Edits to a helical minibinder against a Chryseobacterium DUF7079 protein

The target is a DUF7079 domain-containing protein from Chryseobacterium, modelled with this sequence: MIKPINIKERKPVWIALSDFYPDTELQDSDFRYIAKTIIESPYPFEEVKTINMYEVFPVLQPNLLQPAGEWAGFNEEWLIEAITDHLRKGNRLHRILISISYKKYSWMQEDYWIQLENIFNEILNK

The starting binder has 75 residues: GREERIAYLKRRIKWVKKMAEHGEAFLQKYKRMRAKSGGALGAFLDKLISLLEADAAHTERVLEILKEELREAEQ

This is the structural model for those sequences.
Amino acid sequence: MIKPINIKERKPVWIALSDFYPDTELQDSDFRYIAKTIIESPYPFEEVKTINMYEVFPVLQPNLLQPAGEWAGFNEEWLIEAITDHLRKGNRLHRILISISYKKYSWMQEDYWIQLENIFNEILNK
Amino acid sequence: GREERIAYLKRRIKWVKKMAEHGEAFLQKYKRMRAKSGGALGAFLDKLISLLEADAAHTERVLEILKEELREAEQ
Repeated sequence: MIKPINIKERKPVWIALSDFYPDTELQDSDFRYIAKTIIESPYPFEEVKTINMYEVFPVLQPNLLQPAGEWAGFNEEWLIEAITDHLRKGNRLHRILISISYKKYSWMQEDYWIQLENIFNEILNK
Repeated sequence: GREERIAYLKRRIKWVKKMAEHGEAFLQKYKRMRAKSGGALGAFLDKLISLLEADAAHTERVLEILKEELREAEQ
């Protein structure tokens, strides 16, 4: 059974998570923006990790391996369409391959997730 | 500017080198698993290994391109 995704609720979270994928180093203010977006979303922090792995990563990770050239970040309209299209076409085997691919690249985001969680908890404990 | 582009290229090369190193270790892990496997698992691992090898080759091509661009930018 496929549950429909509420795009209006998902959209701010997808856009915030897209910041993990440009090859510029994230600063404290970037993490605070992302954490605030997650707090204001209906999703628990652990569910946001799953959203990144299965919904954002498969669309954006290939961009990290483009040849050198200009890269100005992601157009929001394109991002939403690409993720939505990806989700319509996915299946069980596809999700298994995604999870294996994510394990291959998860080291790239490990520090980002640690920093994000620390700031998320800091904001919530105040 | 030129200094910003050089810094960008050096950062990209650092990360792509790390991708290549981690990718090779990951590939060898699954090759070892394949050597001990057969049947449906073996067939799945053959497909997975083929995909990982293609990723590794692409990563090396990207690294070569970035190094050449850096050489050009530094001249």

The site has two parts. A helical patch on the target offers nonpolar L97, I100, W107 and M108 alongside K103, K104 and Y105. Nearby, a target loop from L65 to E70 offers both nonpolar side chains and backbone groups that can form hydrogen bonds.

The binder meets this site with two helices. On the first, W15, K18 and H22 gather around target W107, F26 rests on target I100, K103 and K104, and R12 reaches the loop. On the second, D55 pairs with target K104, while H58 and V62 lie against target L65.

All structures and outcomes here are computed, with no laboratory measurement behind them. Every edit is to the binder, and each design is built from and compared with the best design so far.

The first design is F26W+V62L, changing the ring on target I100, K103 and K104 and the valine on target L65. The pair is predicted to be deleterious and is not kept. No reliable binding pose emerges. Both replacements are larger, so crowding is plausible, but neither can be singled out.

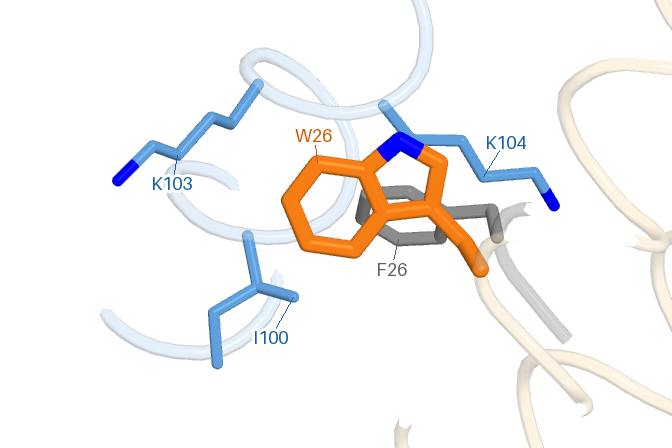
Binder edit F26W beside target I100, K103 and K104, with the old side chain gray, the new one orange and target residues blue. These views use one predicted model apiece and draw its polar contacts as dashes; the text follows the consensus of the predictions, so the two can differ.

In A56Q+V62I, the alanine has no lasting contact with the target, and the valine again starts against target L65. The modelled interface improves greatly, and both edits are carried forward. Binder I62 reaches target Q66 and P67 as well as L65, although binder M19 leaves target L64. Since Q56 also makes no lasting contact, a fuller fit of isoleucine against the loop is the likelier explanation, though it is not tested alone.

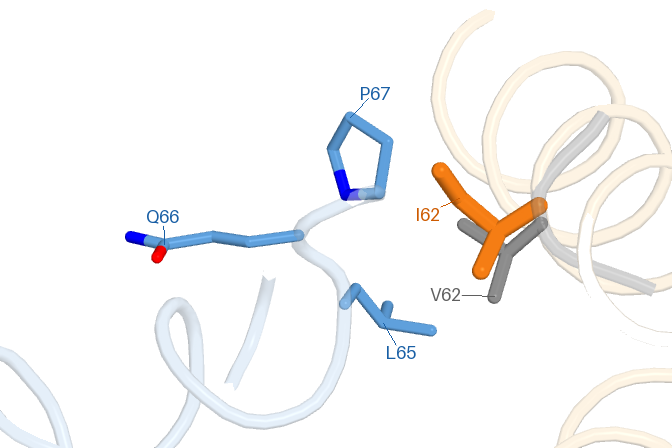
Binder edit V62I with target L65, Q66 and P67.

K18F replaces a lysine that lies along target W107. The modelled interface deteriorates, so lysine stays. The phenylalanine still touches that tryptophan, and binder M19 and E69 even gain contacts, so the contacts do not explain the result. Perhaps a flexible chain with a charged tip suits this spot better than a rigid ring.

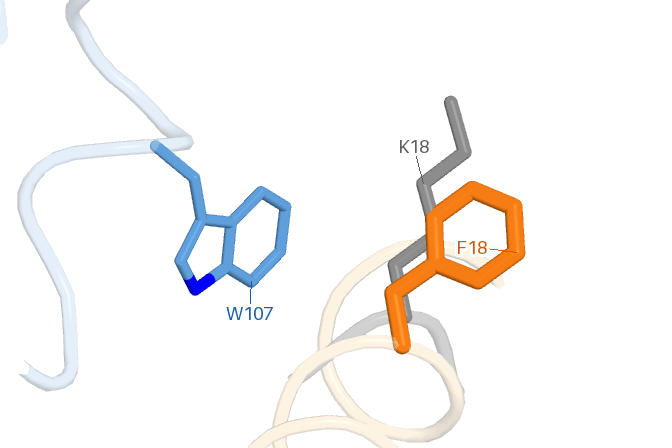
Binder edit K18F with target W107.

V16S+H22F alters a valine touching target L65 and a histidine touching target W107. It is predicted to be strongly deleterious and is discarded. The binder can no longer be placed with confidence. Serine gives up nonpolar surface and phenylalanine gives up histidine's polar nitrogens, and either change could be responsible.

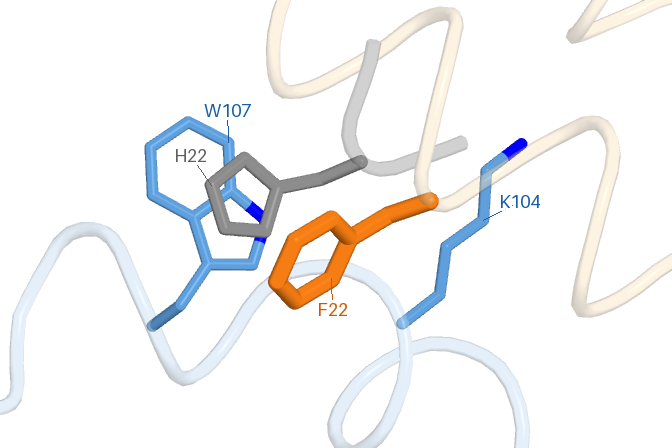
Binder edit H22F with target K104 and W107.

Next is K18T+F26D, at the lysine beside target W107 and the ring spanning target I100, K103 and K104. The modelled interface deteriorates sharply, and neither edit is kept. There is no trustworthy pose to inspect. Aspartate might seem a natural partner for lysines, but their long carbon stems, together with target I100, probably form a surface better suited to a ring. Threonine, a poor helix former, may add to the cost.

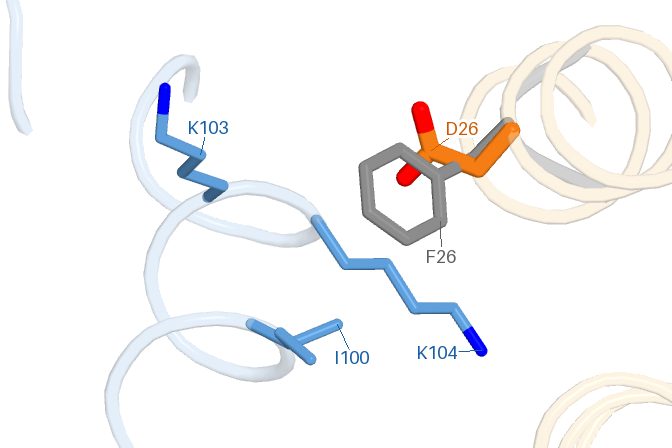
Binder edit F26D, laid onto the earlier design's pose, with target I100, K103 and K104.

E69M changes a glutamate that only grazes target P67. The edit is predicted to be neutral and is not adopted. Methionine merely brushes target A68, which suggests that this position is too peripheral for its charge to matter much.

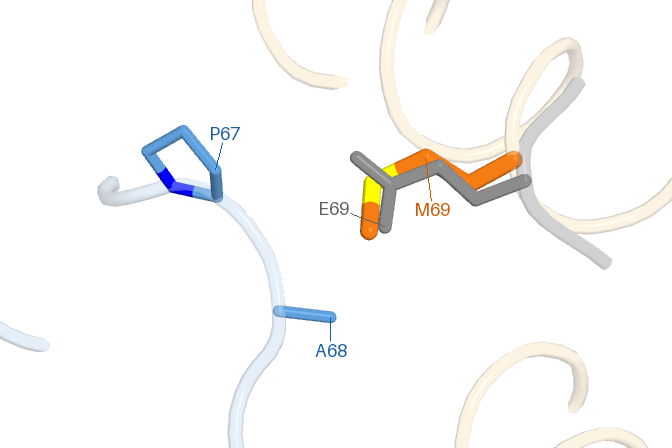
Binder edit E69M with target P67 and A68.

Y8F+E69L changes the same glutamate, along with a tyrosine that hydrogen-bonds to the backbone of target G69. The modelled interface holds about level, and the best design so far stands. Binder F8 leans on target W71, L69 skims target P67, and binder R12 gains a salt bridge to target D23. Either the tyrosine's hydrogen bond is worth little or the new contacts offset its loss.

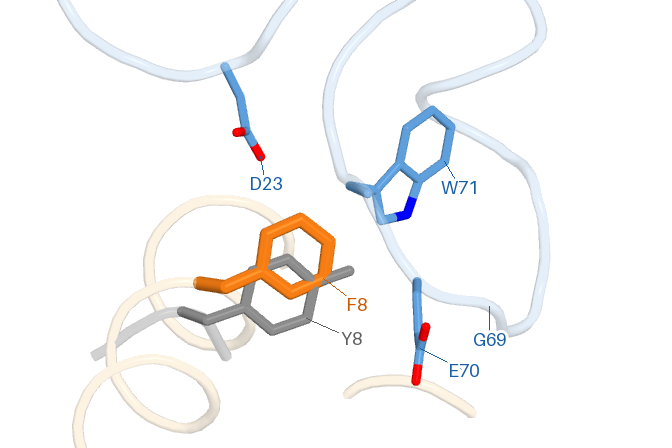
Binder edit Y8F with target D23, G69, E70 and W71.

In K18L+H58I, the lysine starts against target W107, while the histidine both touches target L65 and hydrogen-bonds to its backbone. The combination is predicted to be highly deleterious and is dropped. Leucine keeps the tryptophan contact, but binder I58 makes no stable contact, and its side chain cannot hydrogen-bond. Losing this hold on the loop is a likely cause, although replacing K18 was already costly by itself with phenylalanine.

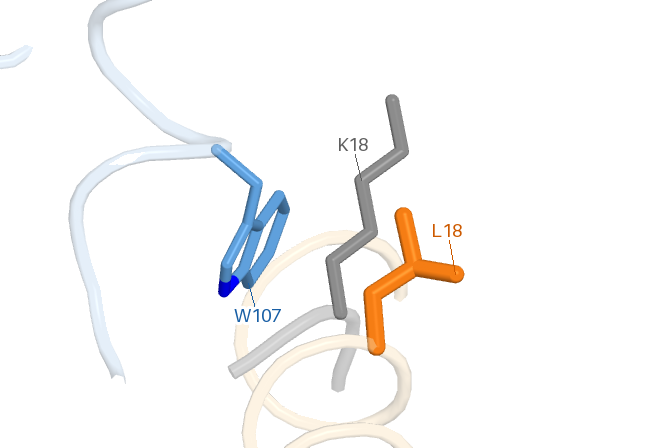
Binder edit K18L with target W107.

Y8R+F26Q replaces the tyrosine bonded to target G69 and the phenylalanine on target I100, K103 and K104. The modelled interface deteriorates severely, and both edits are set aside. The pose is again uncertain. Tryptophan, aspartate and glutamine at binder position 26 have now all accompanied a loss, hinting that phenylalanine's size and nonpolar face both matter, though each came with a second edit.

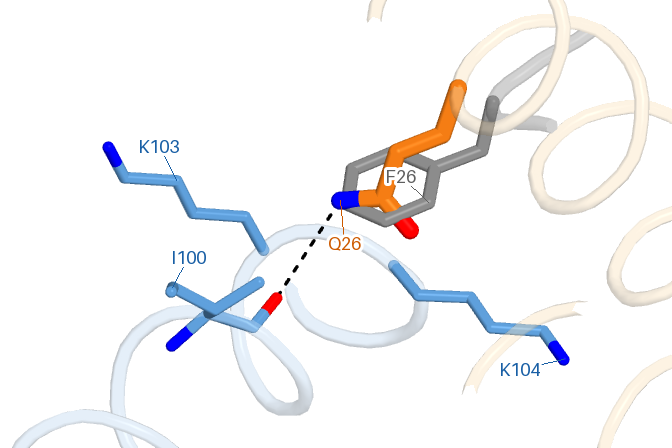
Binder edit F26Q with target I100, K103 and K104.

Y30N+F44W changes two rings near target I100, which the tyrosine grazes and the phenylalanine presses against. This design is predicted to be deleterious and is not retained. Binder N30 has no persistent contact, W44 only skims target L93, L97 and I100, and binder F26 loses target K103. Shrinking one side chain while enlarging the other seems to loosen the packing on this helix.

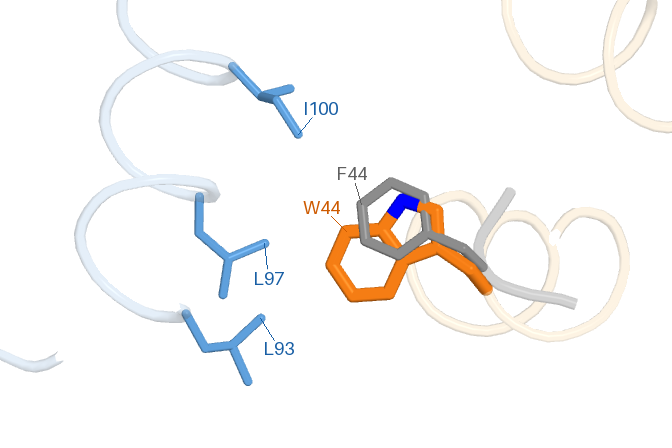
Binder edit F44W with target L93, L97 and I100.

L48V shortens another side chain resting on target I100. The modelled interface improves, making this the best design so far. Valine keeps that contact, while binder Y30 settles onto target I100, L51 onto target L97 and M19 onto target L64, though M19 leaves target W107. As a lone edit, L48V earns the credit, and the smaller side chain probably lets its neighbours approach more closely.

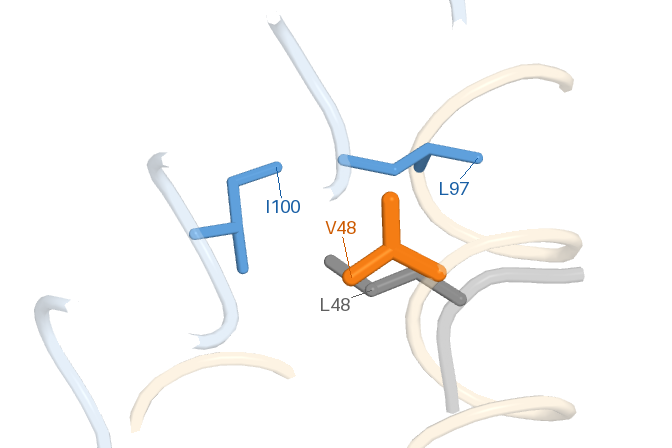
Binder edit L48V with target L97 and I100.

L51E+L52W acts on adjacent leucines, the first against target L97 and the second just reaching target K104. It is predicted to be strongly deleterious, so both leucines remain. The glutamate has no steady partner. Binder W52 meets target I100, which binder F26 no longer touches, and Y8 and M19 also lose contacts. A charge facing a nonpolar patch and a bulky ring competing with F26 could both contribute.

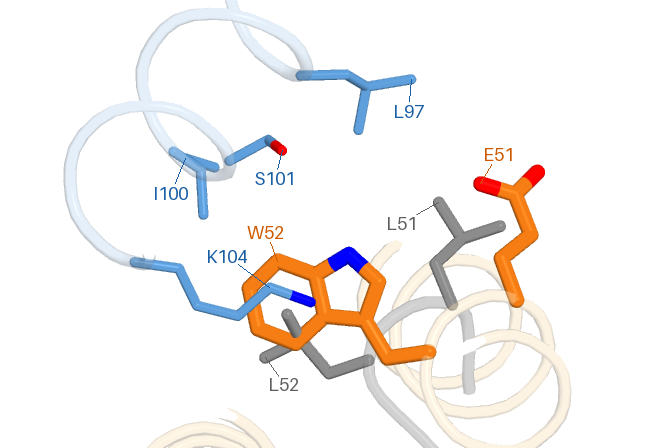
Binder edits L51E+L52W with target L97, I100, S101 and K104.

M19V+L52W pairs the same tryptophan edit with a change to the methionine nestled among target L64, L65, Y105 and M108. The modelled interface deteriorates greatly, and the design is discarded. Binder V19 touches target L65, W107 and M108 but misses L64 and Y105, and binder V16 loses target L65. The tryptophan lies across target I100, S101 and K104. Valine probably lacks methionine's reach, but L52W appears in both of these large losses and may share the blame.

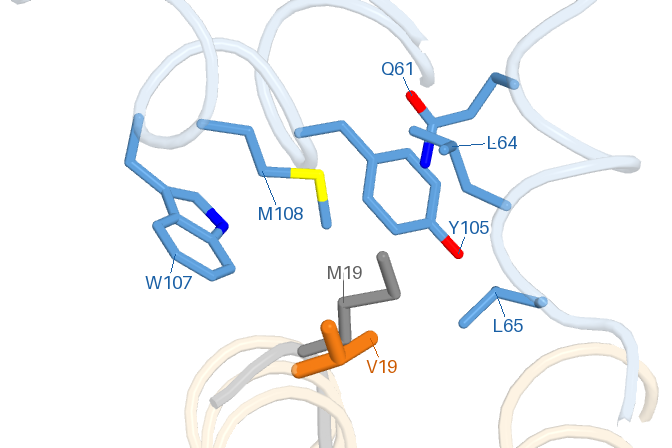
Binder edit M19V with target L64, L65, Y105, W107 and M108.

V16F+D55E enlarges the valine on target L65 and lengthens the aspartate that forms a salt bridge with target K104 and a hydrogen bond with target Y105. The edits are predicted to be deleterious and are left behind. Glutamate preserves both polar links, and F16 adds target Q66. However, binder R12 rearranges its bonds, Y8 loses its bond to target G69 and M19 loses target L64. The added bulk may disturb the fit along the loop.

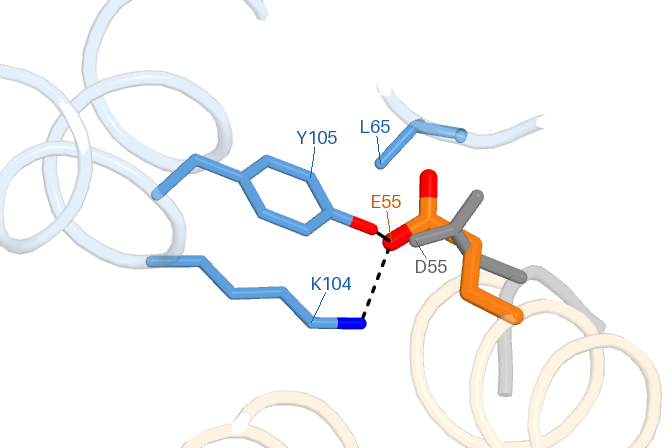
Binder edit D55E with target L65, K104 and Y105.

In Y8N+R12A, the tyrosine starts out touching target E70 and bonding to the backbone of target G69, while the arginine bonds to the backbone of target L64 and Q66. The modelled interface deteriorates sharply, and neither edit is kept. Binder N8 only brushes target E70, A12 has no stable contact, and the pose shifts. Those backbone hydrogen bonds plausibly help to position the binder.

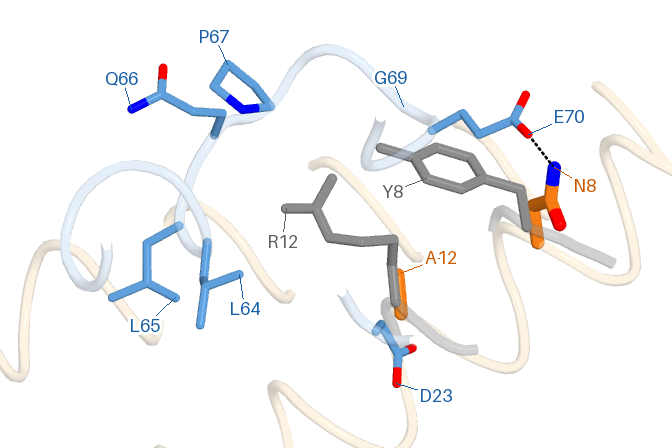
Binder edits Y8N+R12A with target L64, Q66, G69 and E70.

Y8D+A40K changes that tyrosine again, together with an alanine that has no regular target contact. The result is predicted to be neutral, leaving the best design so far unchanged. Neither new residue engages the target steadily, while binder R12 trades its bond to target L64 for contact with target W71. The tyrosine thus looks dispensable, which points toward R12A and F26Q as the main costs in Y8N+R12A and Y8R+F26Q.

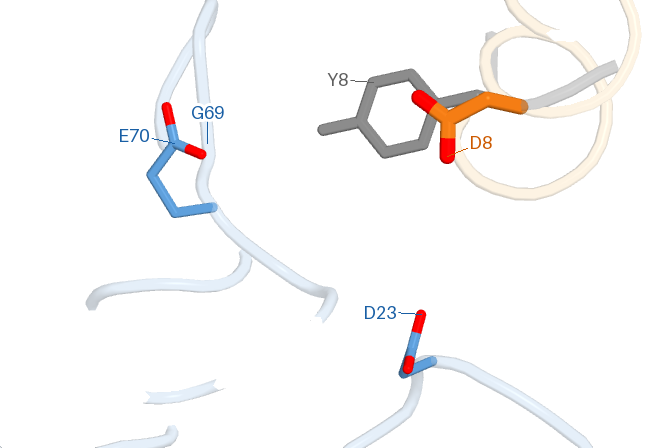
Binder edit Y8D with target D23, G69 and E70.

D55P replaces the aspartate linked to target K104 and Y105. It is predicted to be severely deleterious, and aspartate is retained. No dependable pose results. Proline supplies neither polar link and also tends to break helices, so the loss may reflect the binder's fold as well as its contacts.

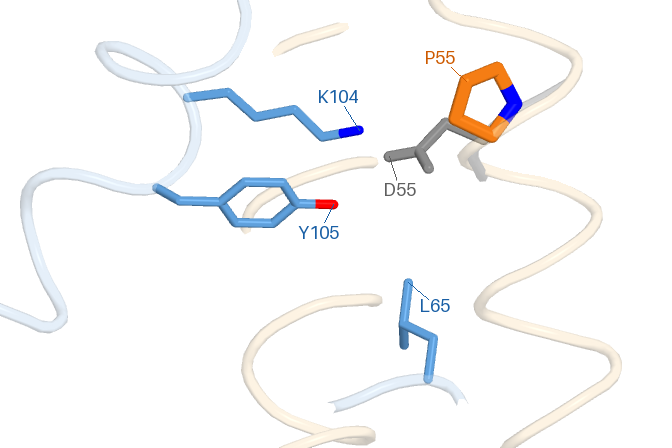
Binder edit D55P with target L65, K104 and Y105.

W15L+K47F changes a tryptophan lying against target W107 and a lysine with no lasting target contact. The pair is predicted to be beneficial, and both edits are kept. Binder L15 fits against target M108, F47 reaches target L97, and binder M19 regains target W107 while leaving L64. The gain could come from a better fit around target M108, wider nonpolar cover of target L97, or both.

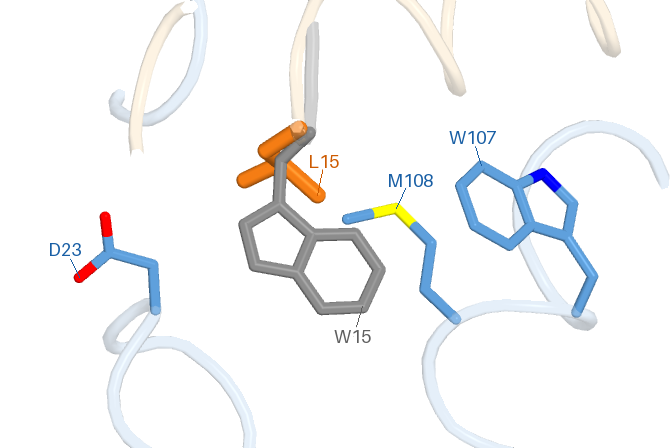
Binder edit W15L with target D23, W107 and M108.

The best design overall carries W15L+K47F+L48V+A56Q+V62I. Its interface is confidently predicted and, as modelled, greatly improved over the start. Its sequence is: GREERIAYLKRRIKLVKKMAEHGEAFLQKYKRMRAKSGGALGAFLDFVISLLEADQAHTERILEILKEELREAEQ

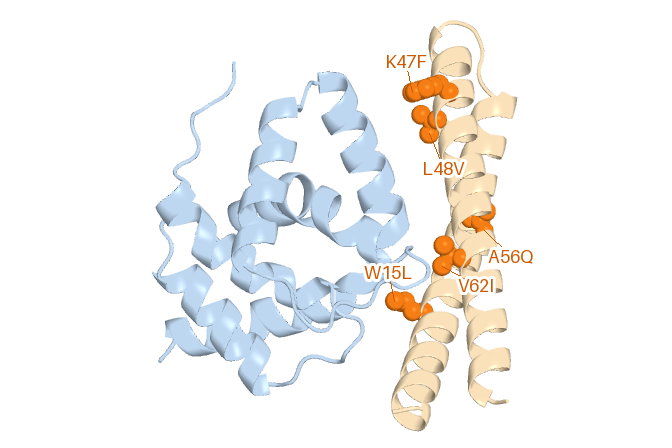
The whole final complex, with the target pale blue, the binder pale orange and side chains that differ from the start as orange spheres.

The predictions favor a binder that covers the target's helical patch with closely fitted nonpolar side chains. Binder F26, Y30, F44 and a compact V48 surround target I100, while F47 and L51 cover target L97. Around target W107 and M108, the favored arrangement has a long, flexible M19 supported by L15, K18 and H22. At the target loop, it has a small nonpolar V16 and isoleucines at binder positions 62 and 65.

They also favor polar anchors: binder R12 and H58 hydrogen-bonding to the target backbone from L64 to Q66, and an acidic D55 facing target K104 and Y105. Binder positions 8 and 69 appear tolerant. Many of these preferences rest on paired edits and remain inferences. On that evidence, the predictions favor keeping the anchors and avoiding polar replacements at binder positions 26 and 51, proline at 55, and extra aromatic bulk at 16, 18, 26, 44 and 52.